Student: A tryptophan sits on a strand of this site, with basic residues on a helix nearby. The target is a PBECR2 nuclease fold domain-containing protein from Vibrionaceae.

Target sequence: MISEVKGQRNWQDYGLKDLREINQDLHLPFPKELKKAESIEDAIALVAEVFSLLPDDDFVAIDCCIGQLIVQRNNIEHIVEKRNDARERYAPHALATIKNPFEVWEVMYEKEERRYAFIGLFAQKRQMLVIVSIQKDNVLWNFMHTDKKRLNKHRHGQLIYPTAEKQKAANE

Starting minibinder: MSPEDVTVEDVAEFVLNNPRAREEFEEVIRDGDREMAMFDIEIFTGLFNGLSHAFLERVVDRLIEKLRQ

Modelled complex:
């Protein structure tokens, strides 16, 4: 186990707004939730379909603001393994967040480990957190629906999207 | 260390010894959001491969027990 590096700057240190204060014009339309799958195998298939991961492929690459994000078939099971949570219902929200994040944060860990946190804002009470593991490739690790209060806690590290130039213009 | 080699006690102590992780866990549990608590535990421990859901539920229960002491 490794800790996050201590003392990383957060959204308040950057002079950014609380997500609860963000103008609704900057929110994505809320995608229709998928129905809860009847089995873990069906849940995996639903998530794979949302990400356009073909049945015969082990992975798919998605273009986004950090370059390519890899969705691996073998990681989908971890995302959907709790059947009561039925996280596959929010796979469209995770994809929308990957394609159109409000913010992307790079979080530093001990031993030079890093992760991206994608912040997804939607015109509903549920928001989206997508976590990307950074090894050789940028690999989708997991995603979670949550509220804006919780999502603020993940806004720390280095803000890599929007870029510093765009962020300065938006705050003026 | 691989995720299968860690114990519930190891993870619980790691969270309690991390002030940011401990504070966030206490807030999330106060709000009753066990799912977010389990998600956050994986984030705070920095494990690249996720811990099983059953293991994470035991970690949450152990943390609550330790915080009551």
């Amino acid at each position: 186990m490794i800790s996050e590096v201590k003392g990383q700057r957060n959204w308040q240190d950057y002079g950014l707004k609380d997500l609860r204060e963000i103008n609704q014009d900057l929110h994505l339309p809320f995608p229709k939730e998928l129905k809860k799958a009847e089995s873990i195998e069906d849940a995996i298939a639903l998530v794979a379909e949302v990400f356009s991961l073909l049945p015969d492929d082990d992975f798919v690459a998605i273009d986004c603001c950090i370059g390519q994000l890899i969705v691996q078939r073998n990681n989908i099971e971890h995302i959907v393994e709790k059947r009561n949570d039925a996280r596959e219902r929010y796979a469209p929200h995770a994809l929308a967040t990957i394609k159109n994040p409000f913010e992307v944060w790079e979080v530093m860990y001990e031993k030079e480990e890093r992760r991206y946190a994608f912040i997804g804002l939607f015109a509903q009470k549920r928001q989206m957190l997508v976590i990307v593991s950074i090894q050789k490739d940028n690999v989708l690790w997991n995603f979670m629906h949550t509220d804006k209060k919780r999502l603020n806690k993940h806004r720390h590290g280095q803000l890599i999207y929007p870029t510093a130039e765009k962020q300065k213009a938006a705050n003026e | 260390m691989s995720p299968e080699d860690v114990t519930v006690e190891d993870v619980a102590e790691f969270v309690l010894n991390n002030p940011r992780a401990r504070e966030e866990f206490e807030e999330v549990i106060r709000d009753g959001d066990r799912e977010m608590a389990m998600f956050d535990i994986e984030i705070f421990t920095g494990l690249f491969n996720g811990l099983s859901h059953a293991f994470l539920e035991r970690v949450v229960d152990r943390l609550i027990e330790k915080l009551r002491q």

How do they meet?

Tutor: That tryptophan is the target's Trp141, contacted by binder Phe39, Glu42 and Ile43 in helix 3. Acidic residues in binder helix 2 face the target's Lys149, Arg150 and Lys153. All structures and outcomes here are computed from models of the interface, not measured.

Student: What does p.Val28Ala do in binder helix 2?

Tutor: Predicted binding is weaker. Valine rests against target Arg150, which the shorter alanine hardly reaches, and binder Glu27 loses its salt bridge to that arginine. The starting design remains the running best.

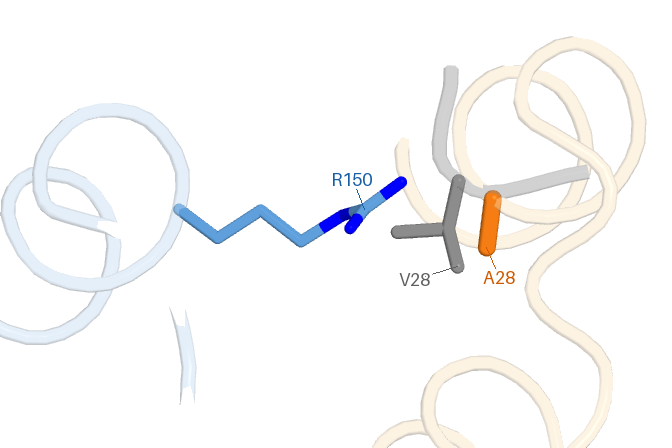
The replacement p.Val28Ala beside target Arg150, with the old side chain gray, the new one orange and target residues blue. In every panel, a dashed line is a polar contact in that particular model; the text follows the consensus of the predictions, so the two can differ.

Student: And p.Met36Trp, in helix 3?

Tutor: This mutant comes out ahead in the prediction and becomes the running best. Methionine touches target Arg150 and His154; tryptophan keeps those and also reaches Leu129, Met144 and Thr146. Its broad ring probably fills this partly hydrophobic patch more completely.

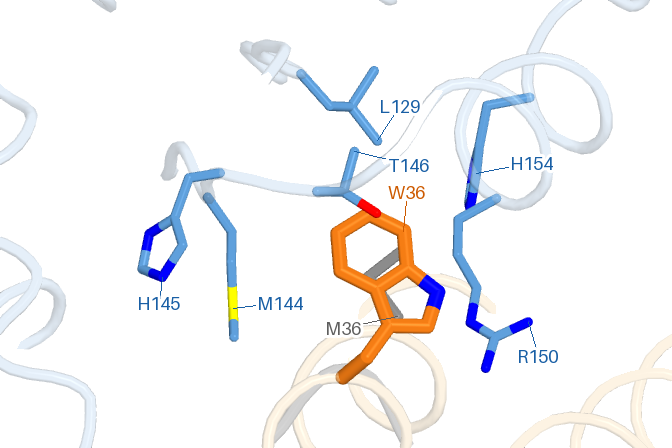
The replacement p.Met36Trp among target Leu129, Met144, Thr146, Arg150 and His154.

Student: With Trp36 carried forward, what about p.Leu47Ile in the loop after helix 3?

Tutor: The prediction is essentially unchanged. Either hydrophobic isomer lies against target Met1, and Leu47 stays.

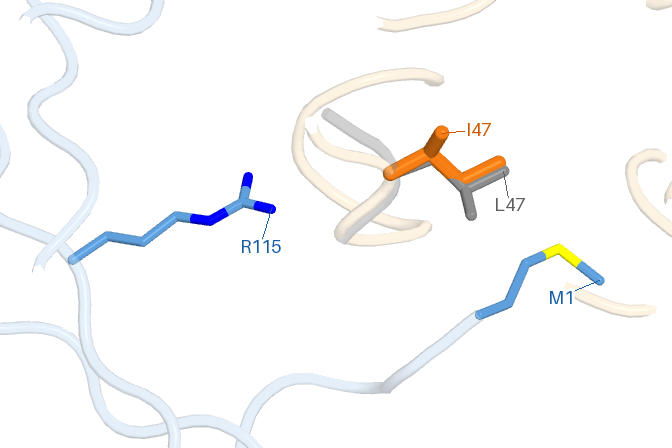
The replacement p.Leu47Ile with target Met1 and Arg115.

Student: Suppose p.Val28Ile, p.Glu42Asp, p.Phe48Leu and p.Asn49His come together?

Tutor: They are disfavored by the calculation. Binder Asp42 keeps the hydrogen bond to target His78 but lacks glutamate's salt bridge to Lys82, perhaps through shorter reach. Binder Leu48 gives up phenylalanine's packing against target Arg115, Ser133 and Trp141 for Gln135, while His49 only grazes target His78. Binder Ile28 still meets target Arg150. No single replacement can be blamed.

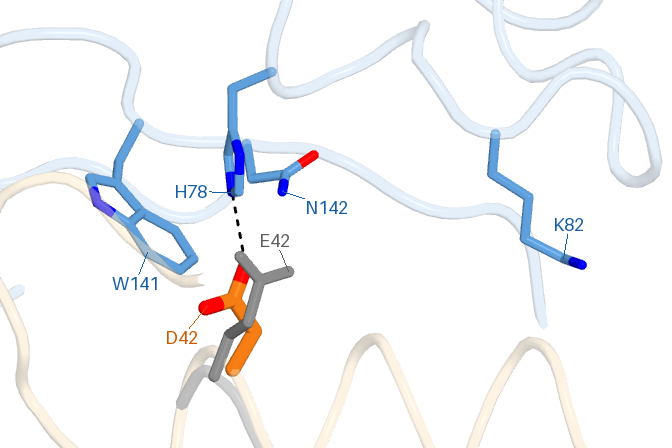
The replacement p.Glu42Asp with target His78, Lys82 and Trp141.

Student: How does p.Glu27Asp fare in helix 2?

Tutor: It comes out level, so Glu27 stays. Glutamate pairs with target Lys149 and Lys153, aspartate with Lys149 and Arg150. This basic cluster seems to offer partners to an acid of either length.

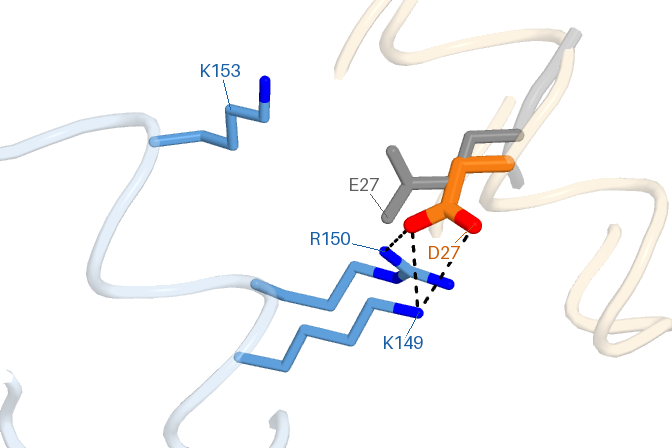
The replacement p.Glu27Asp with target Lys149, Arg150 and Lys153.

Student: What about p.Arg20Ala, p.Glu24Gly, p.Glu35Gln and p.Phe48Arg?

Tutor: Predicted binding is about the same, and none is kept. Binder positions 20 and 24 let go of the target, including a salt bridge to its Glu4. However, Gln35 removes a negative charge beside target Asp85, and Arg48 pairs with target Glu113. Gains and losses may cancel.

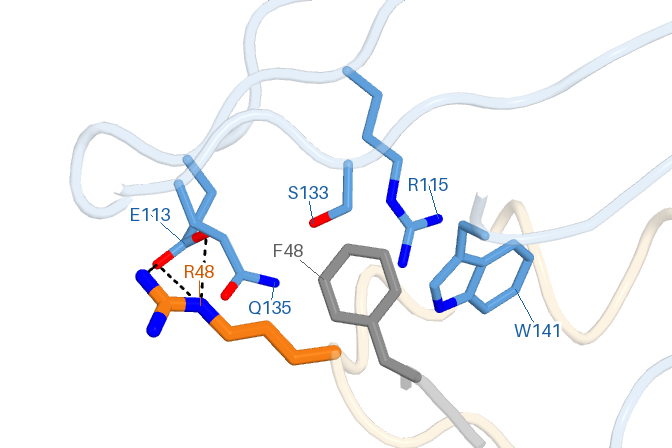
The replacement p.Phe48Arg with target Glu113, Arg115 and Trp141.

Student: And p.Arg20Leu, p.Glu24Gln, p.Glu42Lys and p.Phe48Tyr?

Tutor: This mutant falls far behind in the prediction. It cannot be placed reliably on the target, so there are no new contacts to interpret. Reversing the charge of binder Glu42, which pairs with target Lys82, is a plausible cause, but it is not isolated.

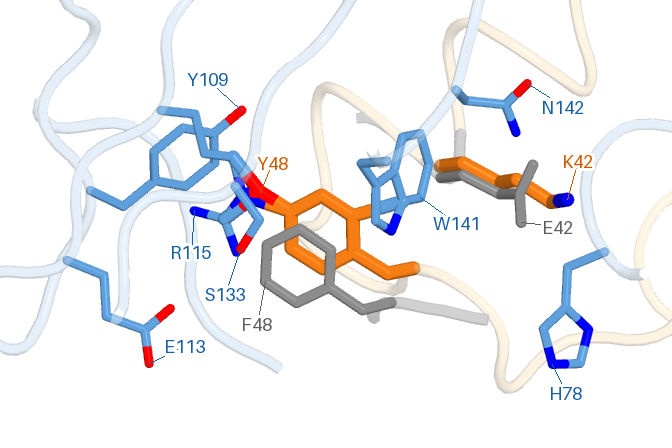
The replacements p.Phe48Tyr and p.Glu42Lys with target His78, Arg115 and Trp141.

Student: What happens with p.Glu24Lys, p.Val28Thr, p.Glu35Met and p.Asp40Asn?

Tutor: Predicted binding is much weaker. Binder Thr28 scarcely reaches target Arg150, and binder Asp31 loses its salt bridge to target Lys149. Binder Asn40 keeps the hydrogen bond to target His154, and Met35 adds contact with target Met144. Removing acids and adding a lysine near a basic helix may be costly, though the individual effects cannot be separated.

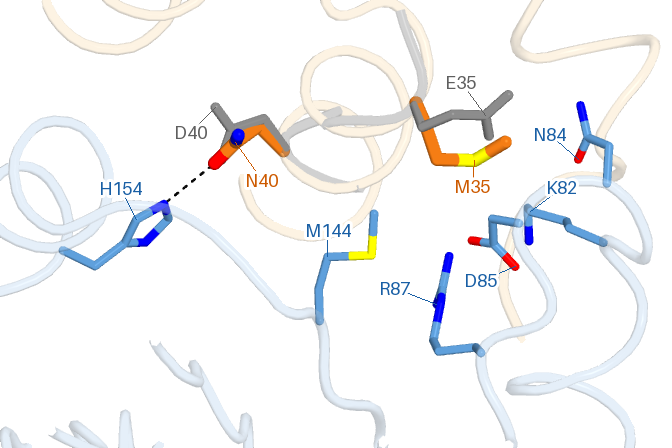
The replacements p.Glu35Met and p.Asp40Asn with target Asp85, Met144 and His154.

Student: How about p.Phe14Met, p.Arg20Gln, p.Phe48Met and p.Asn49Ser?

Tutor: The calculation shows no real preference, so the running best stands. The methionines preserve much of the phenylalanines' packing: Met14, in helix 1, against target Met1 and Ser3, and Met48 against target Arg115 and Trp141. Binder Gln20 trades arginine's contacts for a hydrogen bond to the backbone of target Gly7, while position 49 shifts from target His78 to Trp141.

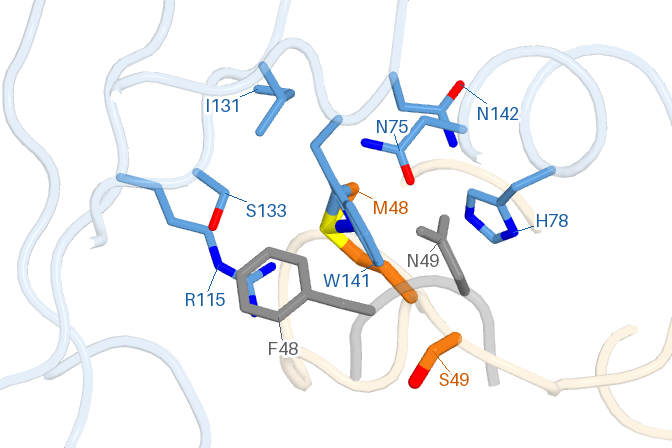
The replacements p.Phe48Met and p.Asn49Ser with target His78, Arg115 and Trp141.

Student: What does p.Leu47Gln do?

Tutor: Predicted binding holds steady, and Leu47 stays. Glutamine lies against target Met1 as leucine does, suggesting that this contact does not need a strongly hydrophobic side chain.

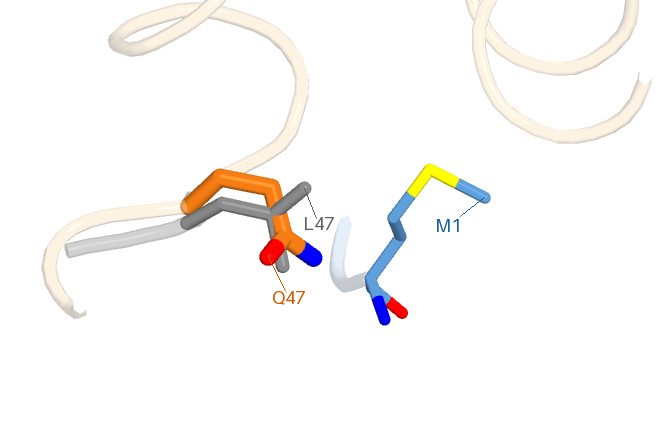
The replacement p.Leu47Gln beside target Met1.

Student: And p.Glu24Asp, p.Trp36Glu, p.Phe48Asp and p.His53Asp?

Tutor: The calculation strongly disfavors them. Binder Asp24 and Glu36 form salt bridges to target Lys153 and Arg150, respectively, but tryptophan's contacts with target Leu129, Met144 and His154 vanish. Binder Asp48 only brushes the surface phenylalanine covers, and Asp53, in helix 4, sits near the like charge of target Glu81. Lost packing and repulsion probably outweigh the new pairings.

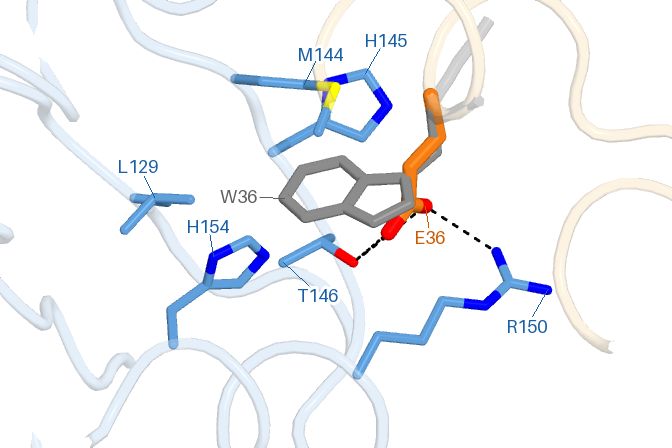
The replacement p.Trp36Glu with target Leu129, Met144, Thr146 and Arg150.

Student: What about p.Leu47Ile, p.Phe48Lys, p.Leu51Phe and p.Ser52Thr, all in the loop?

Tutor: Predicted binding is stronger, and all four join Trp36 in the running best. Binder Lys48 exchanges aromatic packing for a salt bridge to target Glu113 and a backbone hydrogen bond to Trp141. Binder Phe51 settles against target Met1, whereas Leu51 hardly engages anything. Binder Ile47 leaves Met1 and bonds through its backbone to target Arg115; position 52 stays marginal. Credit belongs to the group, especially as p.Leu47Ile alone is neutral.

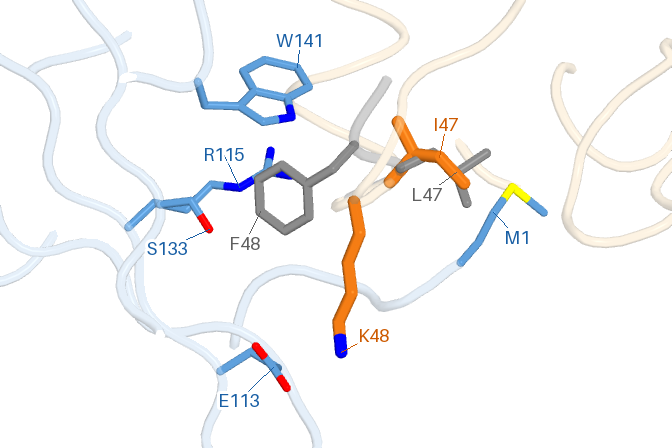
The replacements p.Phe48Lys and p.Leu47Ile with target Met1, Glu113, Arg115 and Trp141.

Student: On that background, how do p.Glu4Trp, p.Phe39Leu, p.Gly46Phe and p.His53Gln fare?

Tutor: They roughly tie with the running best in the prediction and are not kept. Binder Phe46 gains packing against target Ile2, Tyr109, Glu113 and Arg115, possibly offset by the smaller Leu39 losing target Leu129 and Phe143. Binder position 4 makes no lasting contact either way, and Gln53 still touches target Lys82.

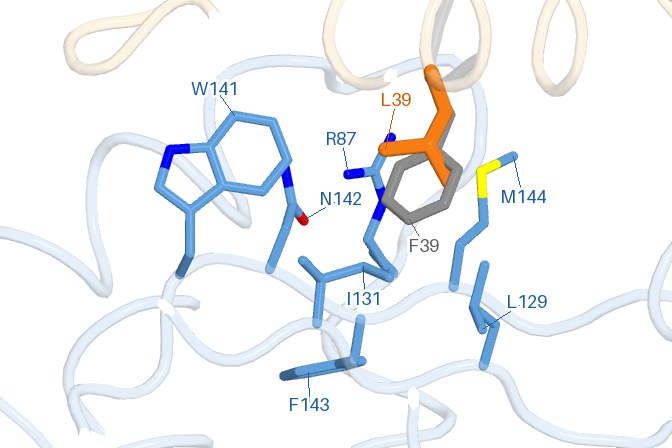
The replacement p.Phe39Leu with target Leu129, Asn142, Phe143 and Met144.

Student: And p.Glu35Asp, in helix 3?

Tutor: There is little change in predicted binding, so Glu35 stays. Either acid lies against target Asp85, so shortening it leaves like charges adjacent.

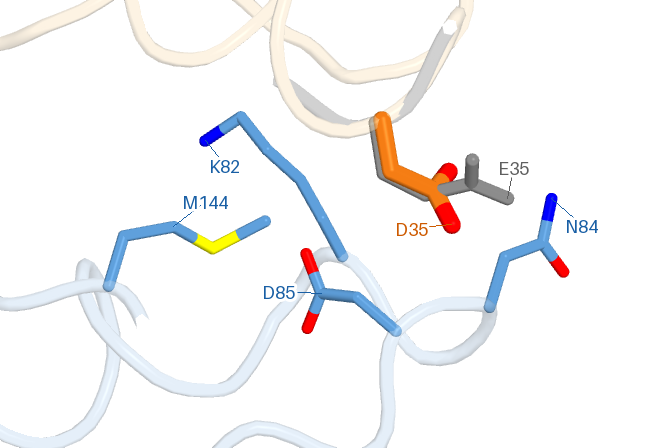
The replacement p.Glu35Asp with target Lys82, Asn84 and Asp85.

Student: What happens with p.Glu27Ile, p.Asp33Asn, p.Phe39Tyr and p.Glu42Ala?

Tutor: The mutant comes out far behind in the prediction, with no dependable placement to explain why. It removes the binder acids at 27 and 33 that pair with the target's basic helix, and the side chain at 42 that bonds to target His78. It also adds a hydroxyl where binder Phe39 meets a largely hydrophobic surface. Any of these could contribute.

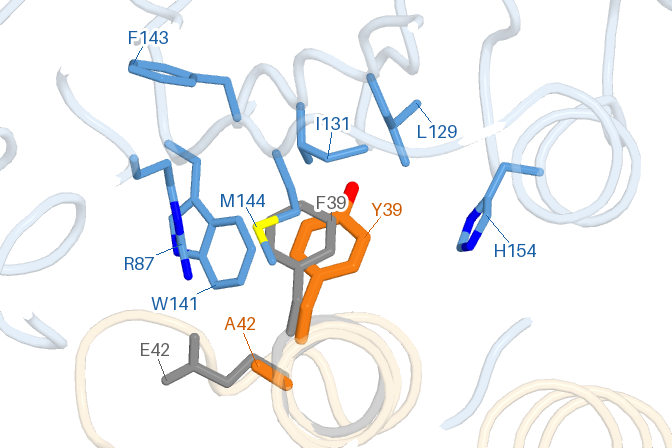
The replacements p.Phe39Tyr and p.Glu42Ala laid onto the earlier design's pose, with target Leu129, Trp141, Phe143 and Met144.

Student: Which design is best overall?

Tutor: The one carrying p.Met36Trp, p.Leu47Ile, p.Phe48Lys, p.Leu51Phe and p.Ser52Thr. Its predicted binding is much stronger than the starting design's, and its interface is confidently modelled.

Final sequence: MSPEDVTVEDVAEFVLNNPRAREEFEEVIRDGDREWAMFDIEIFTGIKNGFTHAFLERVVDRLIEKLRQ

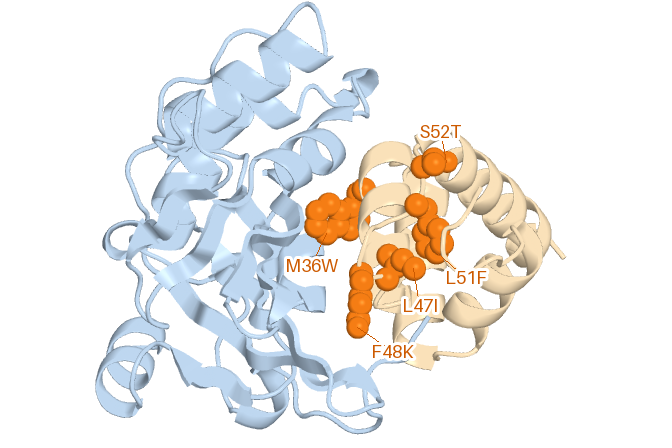
The final complex, with the target pale blue, the binder pale orange and side chains that differ from the start as orange spheres.

Student: So what does this target want from a binder?

Tutor: Most clearly, the predictions favor a large aromatic residue at binder position 36, reaching target Leu129 and Met144, and valine over alanine at 28, against target Arg150. They also favor the loop combination with Lys48 facing target Glu113 and Phe51 against target Met1.

The favored design retains acids at 27, 31 and 33 for the target's basic helix, a hydrophobic residue at 39 for its strands, and Asp40 and Glu42 for its histidines, although the support comes mainly from contacts and combined mutants. Position 47 tolerates variety, and 27 and 35 accept either acid.

The calculation disfavors combinations that strip acids facing the basic helix, alter binder Glu42, or put acids at 36, 48 and 53, where they sacrifice packing or approach the target's own negative charges.